The target is a GIY-YIG nuclease family protein from Caldilineaceae.

Target sequence: MTAPHLPAAPGSYVLVLAAPAPATVTVGRLGEMEVAPGWYLYTGSALGGGGLAGRLRHHLRPVARPHWHIDYLRQVAVLRAIWYVVDTVRWEHGLASLLGRMAAPVPCAGFGASDCSCATHAFYRETEPACDELAALAASVQLPPLHCAALPGLGSPPLR

Starting binder sequence: DEEEEEDEDLTEQQKEKNRIKEMIYKLQGKGGSVELRLYINDLEEELRQRGNNSNSATARTIRKKIRIAKKKLRRLLKKDAILQKQLKALD

All structures and effects on binding described here are computer predictions, not measurements.

Problem: The starting binder is the first reference against which variants are compared. What does Y25→E, in its first helix, do to predicted affinity?

Solution: Predicted affinity is lower, and the reference stays as it is. The binder's Y25 lies against target residues R90, E92 and H93 and hydrogen-bonds to R90 and H93. Glutamate still reaches R90 and H93, forming a salt bridge with the arginine and a hydrogen bond with the histidine, but it loses the contact with E92. Elsewhere, the binder's E35 gains a hydrogen bond to target S97, while its Q28 loses hydrogen bonds to the target backbone and its E2 loses a salt bridge with R55. A new charge pair apparently cannot replace the broad surface of an aromatic ring, and the nearby acidic E92 may also disfavor glutamate.

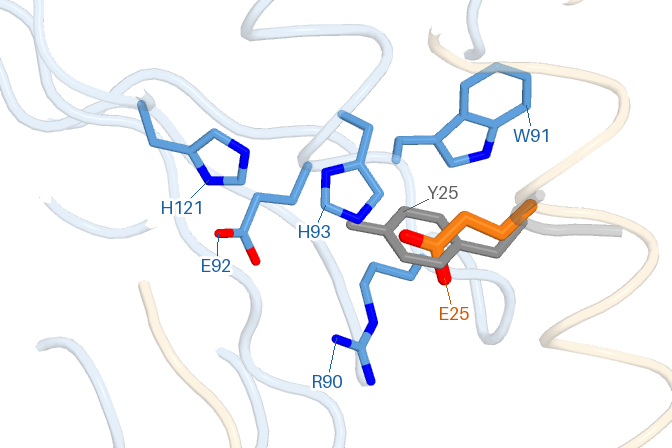
Y25→E, with the old side chain in gray, the new one in orange and target residues R90, W91, E92, H93 and H121 in blue. The close-ups each come from a single predicted structure, whose polar contacts are dashed; the description keeps to bonds found in a majority of the models.

Problem: How does the binder fare with L38→S, in its second helix?

Solution: The mutation is predicted to be strongly deleterious and is dropped. L38 rests against target S97, L98, R101 and V141, a patch where two hydrophobic side chains offer leucine a natural partner. With serine, the binder cannot be placed reliably on the target, so there are no new contacts to read. A small, polar side chain probably leaves this patch uncovered.

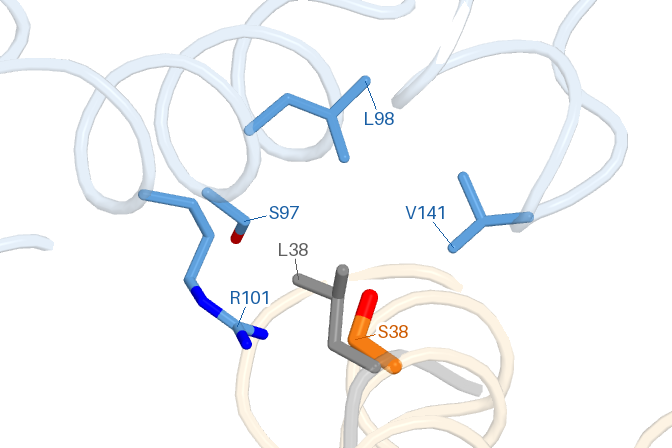
L38→S, with the variant laid onto the reference pose beside target S97, L98, R101 and V141.

Problem: What follows from reversing a charge in the binder's N-terminal loop with E2→R?

Solution: Predicted affinity is about the same, so the reference keeps E2. That glutamate forms a salt bridge with target R55, whereas arginine only grazes R55 and W68. The binder's neighboring E3 takes over the salt bridge, which suggests that this acid-rich tail can offer R55 another partner when one is removed.

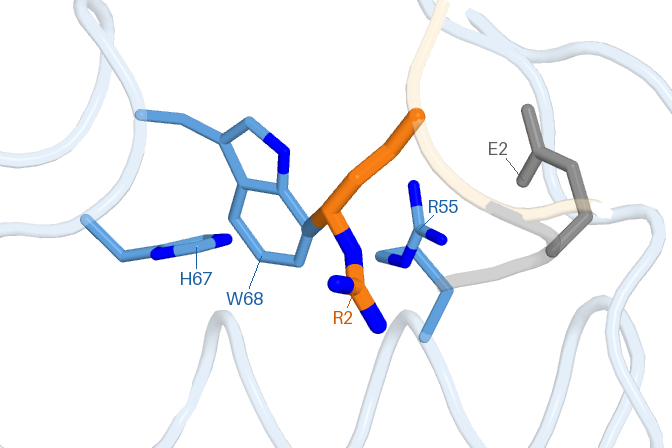
E2→R near target R55, H67 and W68, with the old binder laid onto the new pose.

Problem: What if the same binder position keeps its charge but is shortened, with E2→D?

Solution: This is predicted to be neutral and is not carried forward. Aspartate makes the same salt bridge with target R55 as glutamate does. A flexible tail can presumably absorb the difference in length, and neither variant points to a strict requirement at position 2.

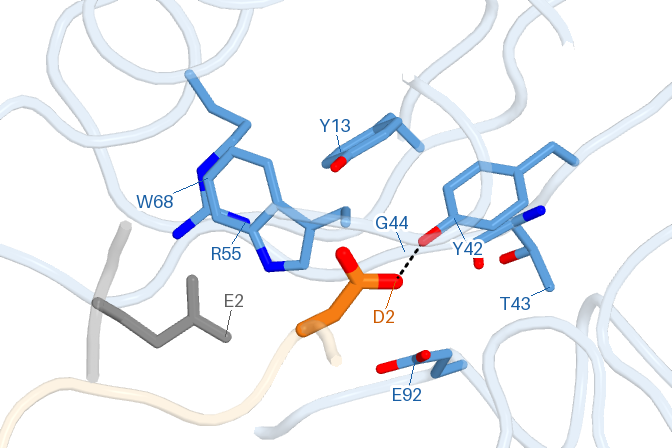
E2→D, with the old binder laid onto the new pose and target residues including R55, W68 and E92.

Problem: Does K21→M, in the binder's first helix, alter predicted affinity?

Solution: It makes little difference, and K21 stays. Lysine only brushes target T88 and V89, and methionine makes no lasting contact. The binder's V34 gains contact with target W91, while its Q28 loses hydrogen bonds to the backbone of R90 and G94 and its N41 loses one to S140. Position 21 seems too peripheral for a more hydrophobic side chain to find anything to cover.

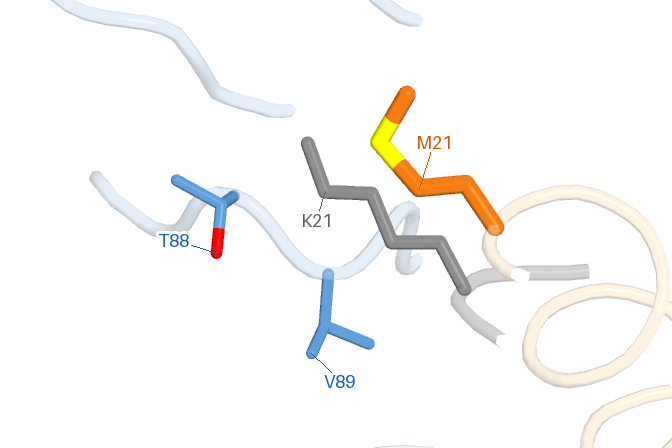
K21→M beside target T88 and V89.

Problem: Further along the binder's first helix, what is the effect of Q28→H?

Solution: Predicted affinity is higher, and this variant becomes the reference. Glutamine touches target W91 and hydrogen-bonds to the backbone of R90 and G94. Histidine gives up those bonds but stays against W91, which the binder's V34 now reaches as well. The binder also loses hydrogen bonds from Y25 to R90 and from N41 to S140. A plausible reading is that the flat imidazole ring fits against tryptophan better than a flexible amide does, and that this fit outweighs the polar contacts lost.

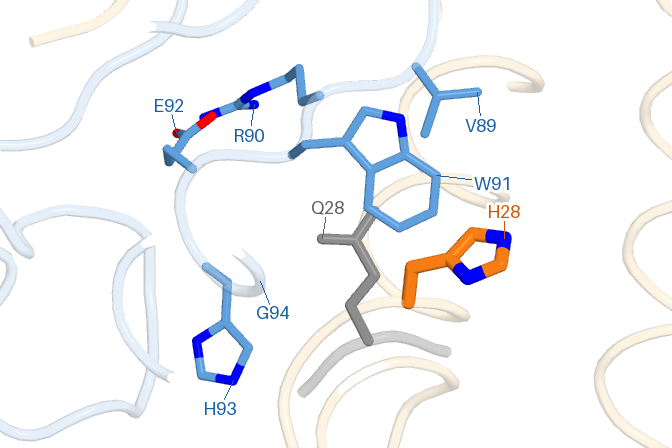
Q28→H beside the target stretch from V89 to G94, including W91.

Problem: With H28 in place, how does the binder respond to L38→Q?

Solution: Predicted affinity is much lower, so leucine is retained. The contacts of L38 with target S97, L98, R101 and V141 give way to a complex with no dependable arrangement. Glutamine is much closer to leucine in size than serine is, so bulk alone seems insufficient. Its amide is probably a poor match for the hydrophobic L98 and V141.

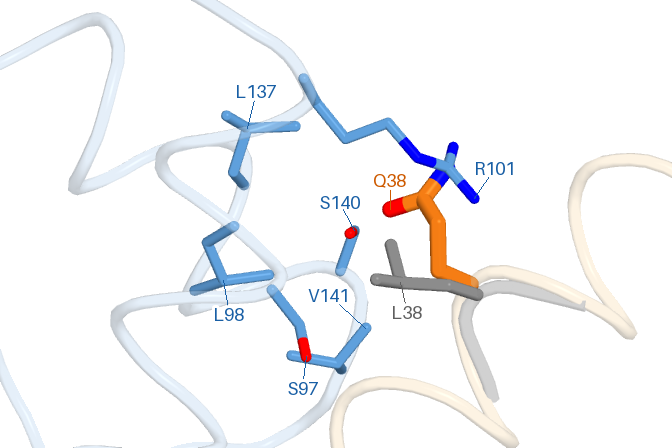
L38→Q, with the variant laid onto the reference pose near target S97, L98, R101, L137, S140 and V141.

Problem: What happens when that binder position carries a negative charge, as in L38→E?

Solution: A strongly deleterious effect is predicted, and the reference is unchanged. Glutamate could in principle pair with target R101, one of leucine's neighbors, but again no trustworthy bound arrangement emerges. Setting a carboxylate against L98 and V141 would strip it of water, a cost that the arginine seems unable to repay.

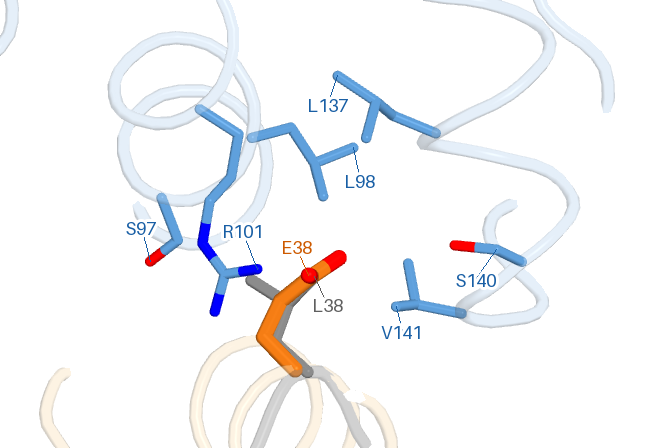
L38→E, with the variant laid onto the reference pose near target S97, L98, R101, L137, S140 and V141.

Problem: In the binder's second helix, what comes of shortening an acidic side chain with E35→D?

Solution: The mutation is predicted to be beneficial, and the reference now carries Q28→H/E35→D. In the previous reference, E35 hydrogen-bonds to target H93. Aspartate keeps that bond and adds one to S97, a turn further along the same target helix. The shorter side chain probably holds its carboxylate at a good distance from both partners, with less flexibility to lose on binding.

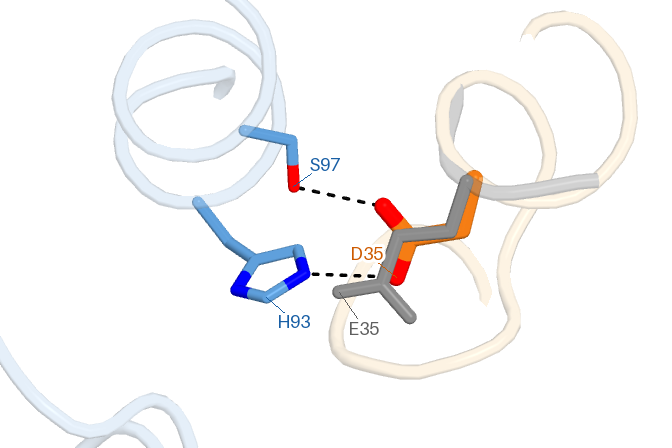
E35→D beside target H93 and S97.

Problem: How does Y39→E, also in the binder's second helix, compare with this reference?

Solution: Predicted affinity is essentially unchanged, and Y39 remains. Neither tyrosine nor glutamate makes a persistent contact with the target. Although it directly follows the sensitive L38, this position appears to point away from the interface, which would explain why it accepts such different chemistry.

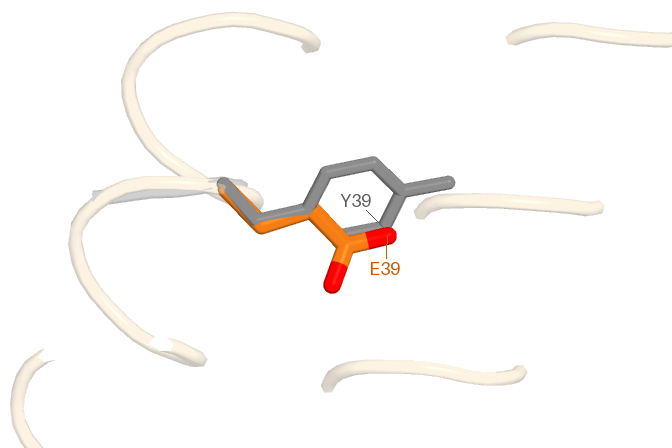
Y39→E, with no target residue close enough to be drawn.

Problem: Now that D35 is present, what does restoring the binder's original glutamine with H28→Q do?

Solution: Predicted affinity falls sharply, so H28 is kept. In the reference, histidine lies against target V89 and W91. Glutamine still touches W91 and regains a hydrogen bond to the R90 backbone, but it loses V89. The binder's Y25 recovers hydrogen bonds to R90 and H93, along with close contact with H93. Meanwhile its V34 loses W91 and L98, and its D35 loses the bond to H93. Histidine thus seems to support the fit of the second helix as well as its own, and the recovered hydrogen bonds do not compensate.

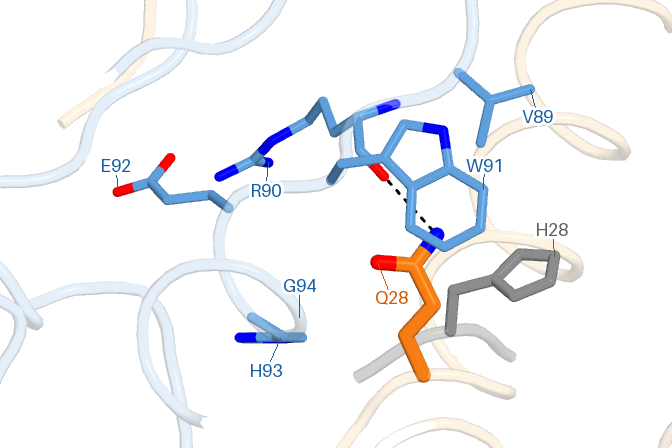
H28→Q beside the target stretch from V89 to G94, including W91.

Problem: What is the result of removing a side chain from the binder's N-terminal loop with D9→G?

Solution: The predicted effect is neutral, and the mutation is not adopted. Neither residue maintains contact with the target. Losing a charge and adding backbone freedom evidently matter little in this part of the loop.

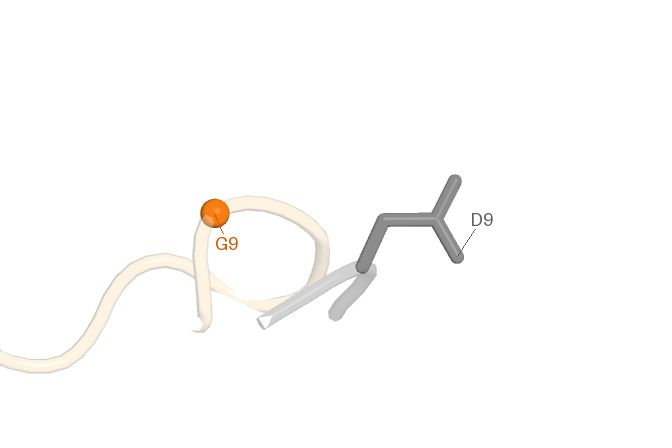
D9→G, with the old binder laid onto the new pose and no target residue close enough to be drawn.

Problem: How does K30→P, in the loop between the binder's first two helices, affect predicted affinity?

Solution: It stays about level, and the reference keeps K30. Lysine only skims target H93 and S117, while proline settles against H93, C116 and S117. The loop accommodates the rigid ring, but the closer contact brings no clear predicted gain, and the contacts alone do not explain why.

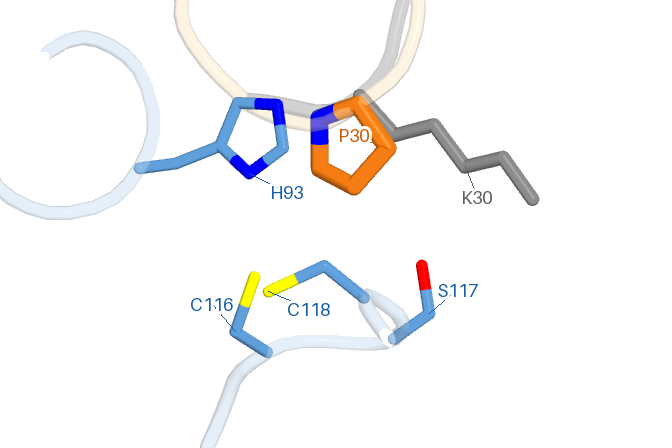
K30→P near target H93, C116, S117 and C118.

Problem: What happens when the binder's Y25 loses only its hydroxyl, in Y25→F?

Solution: The swap is predicted to be neutral, so tyrosine stays. In the current reference, Y25 rests against target R90 without the hydrogen bonds it made at the start. Phenylalanine keeps that contact and also touches E92 and D115. Together with the lower predicted affinity of Y25→E, tested on the starting binder, this suggests that the ring matters more than the hydroxyl.

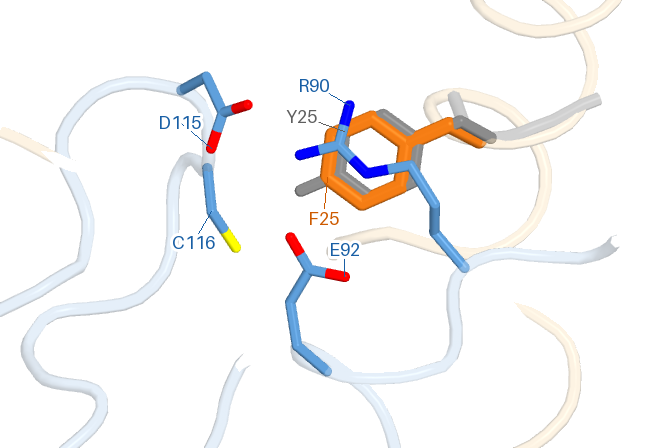
Y25→F near target R90, E92, D115 and C116.

Problem: How does the binder fare with a smaller hydrophobic residue at position 38, in L38→V?

Solution: Predicted affinity is lower, though the drop is less severe than with serine, glutamine or glutamate, and L38 is retained. Valine keeps the contact with target R101 but no longer reaches S97, L98 or V141. Nonpolar character seems enough to preserve a bound arrangement, while leucine's extra length is probably needed to cover the patch.

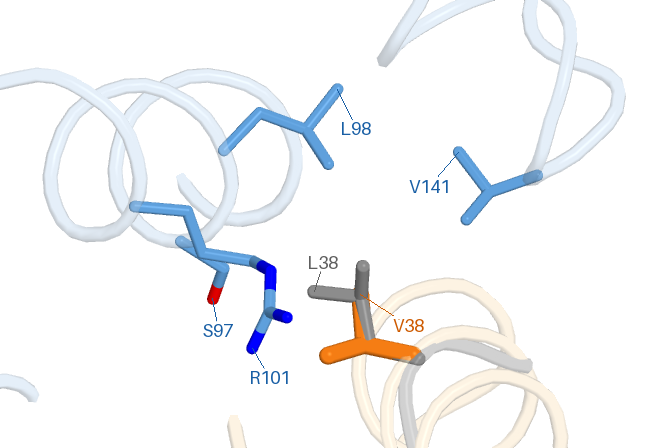
L38→V beside target S97, L98, R101 and V141.

The best design overall carries Q28→H/E35→D. Its predicted affinity is higher than that of the starting binder, and its interface is modelled with confidence.

Final binder sequence: DEEEEEDEDLTEQQKEKNRIKEMIYKLHGKGGSVDLRLYINDLEEELRQRGNNSNSATARTIRKKIRIAKKKLRRLLKKDAILQKQLKALD

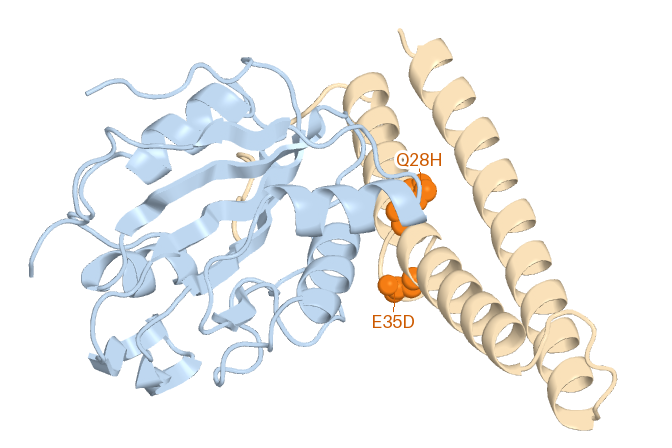
The final complex, with the target in pale blue, the binder in pale orange and the side chains that differ from the start as orange spheres.

For this target, the predictions favor a hydrophobic center built on binder L38, which covers S97, L98, R101 and V141, and V34, which meets W91, G94, L98 and V141. Histidine is preferred over glutamine at binder position 28, against V89 and W91, and aspartate over glutamate at 35, where it links H93 and S97. Position 25 suits an aromatic ring, either tyrosine or phenylalanine, against R90.

Around this center, binder I24 touches V89, R37 and N41 hydrogen-bond to Q142 and the S140 backbone, D42 pairs with R101, and the acidic tail meets R55 through D1 and E3. These residues, like V34, are not mutated here, so their importance is inferred from contacts alone. Binder positions 2, 9, 21, 30 and 39 tolerate the mutations tried. The predictions argue against polar, charged or shorter side chains at 38, glutamate at 25, and giving up the ring at 28 for the sake of extra hydrogen bonds.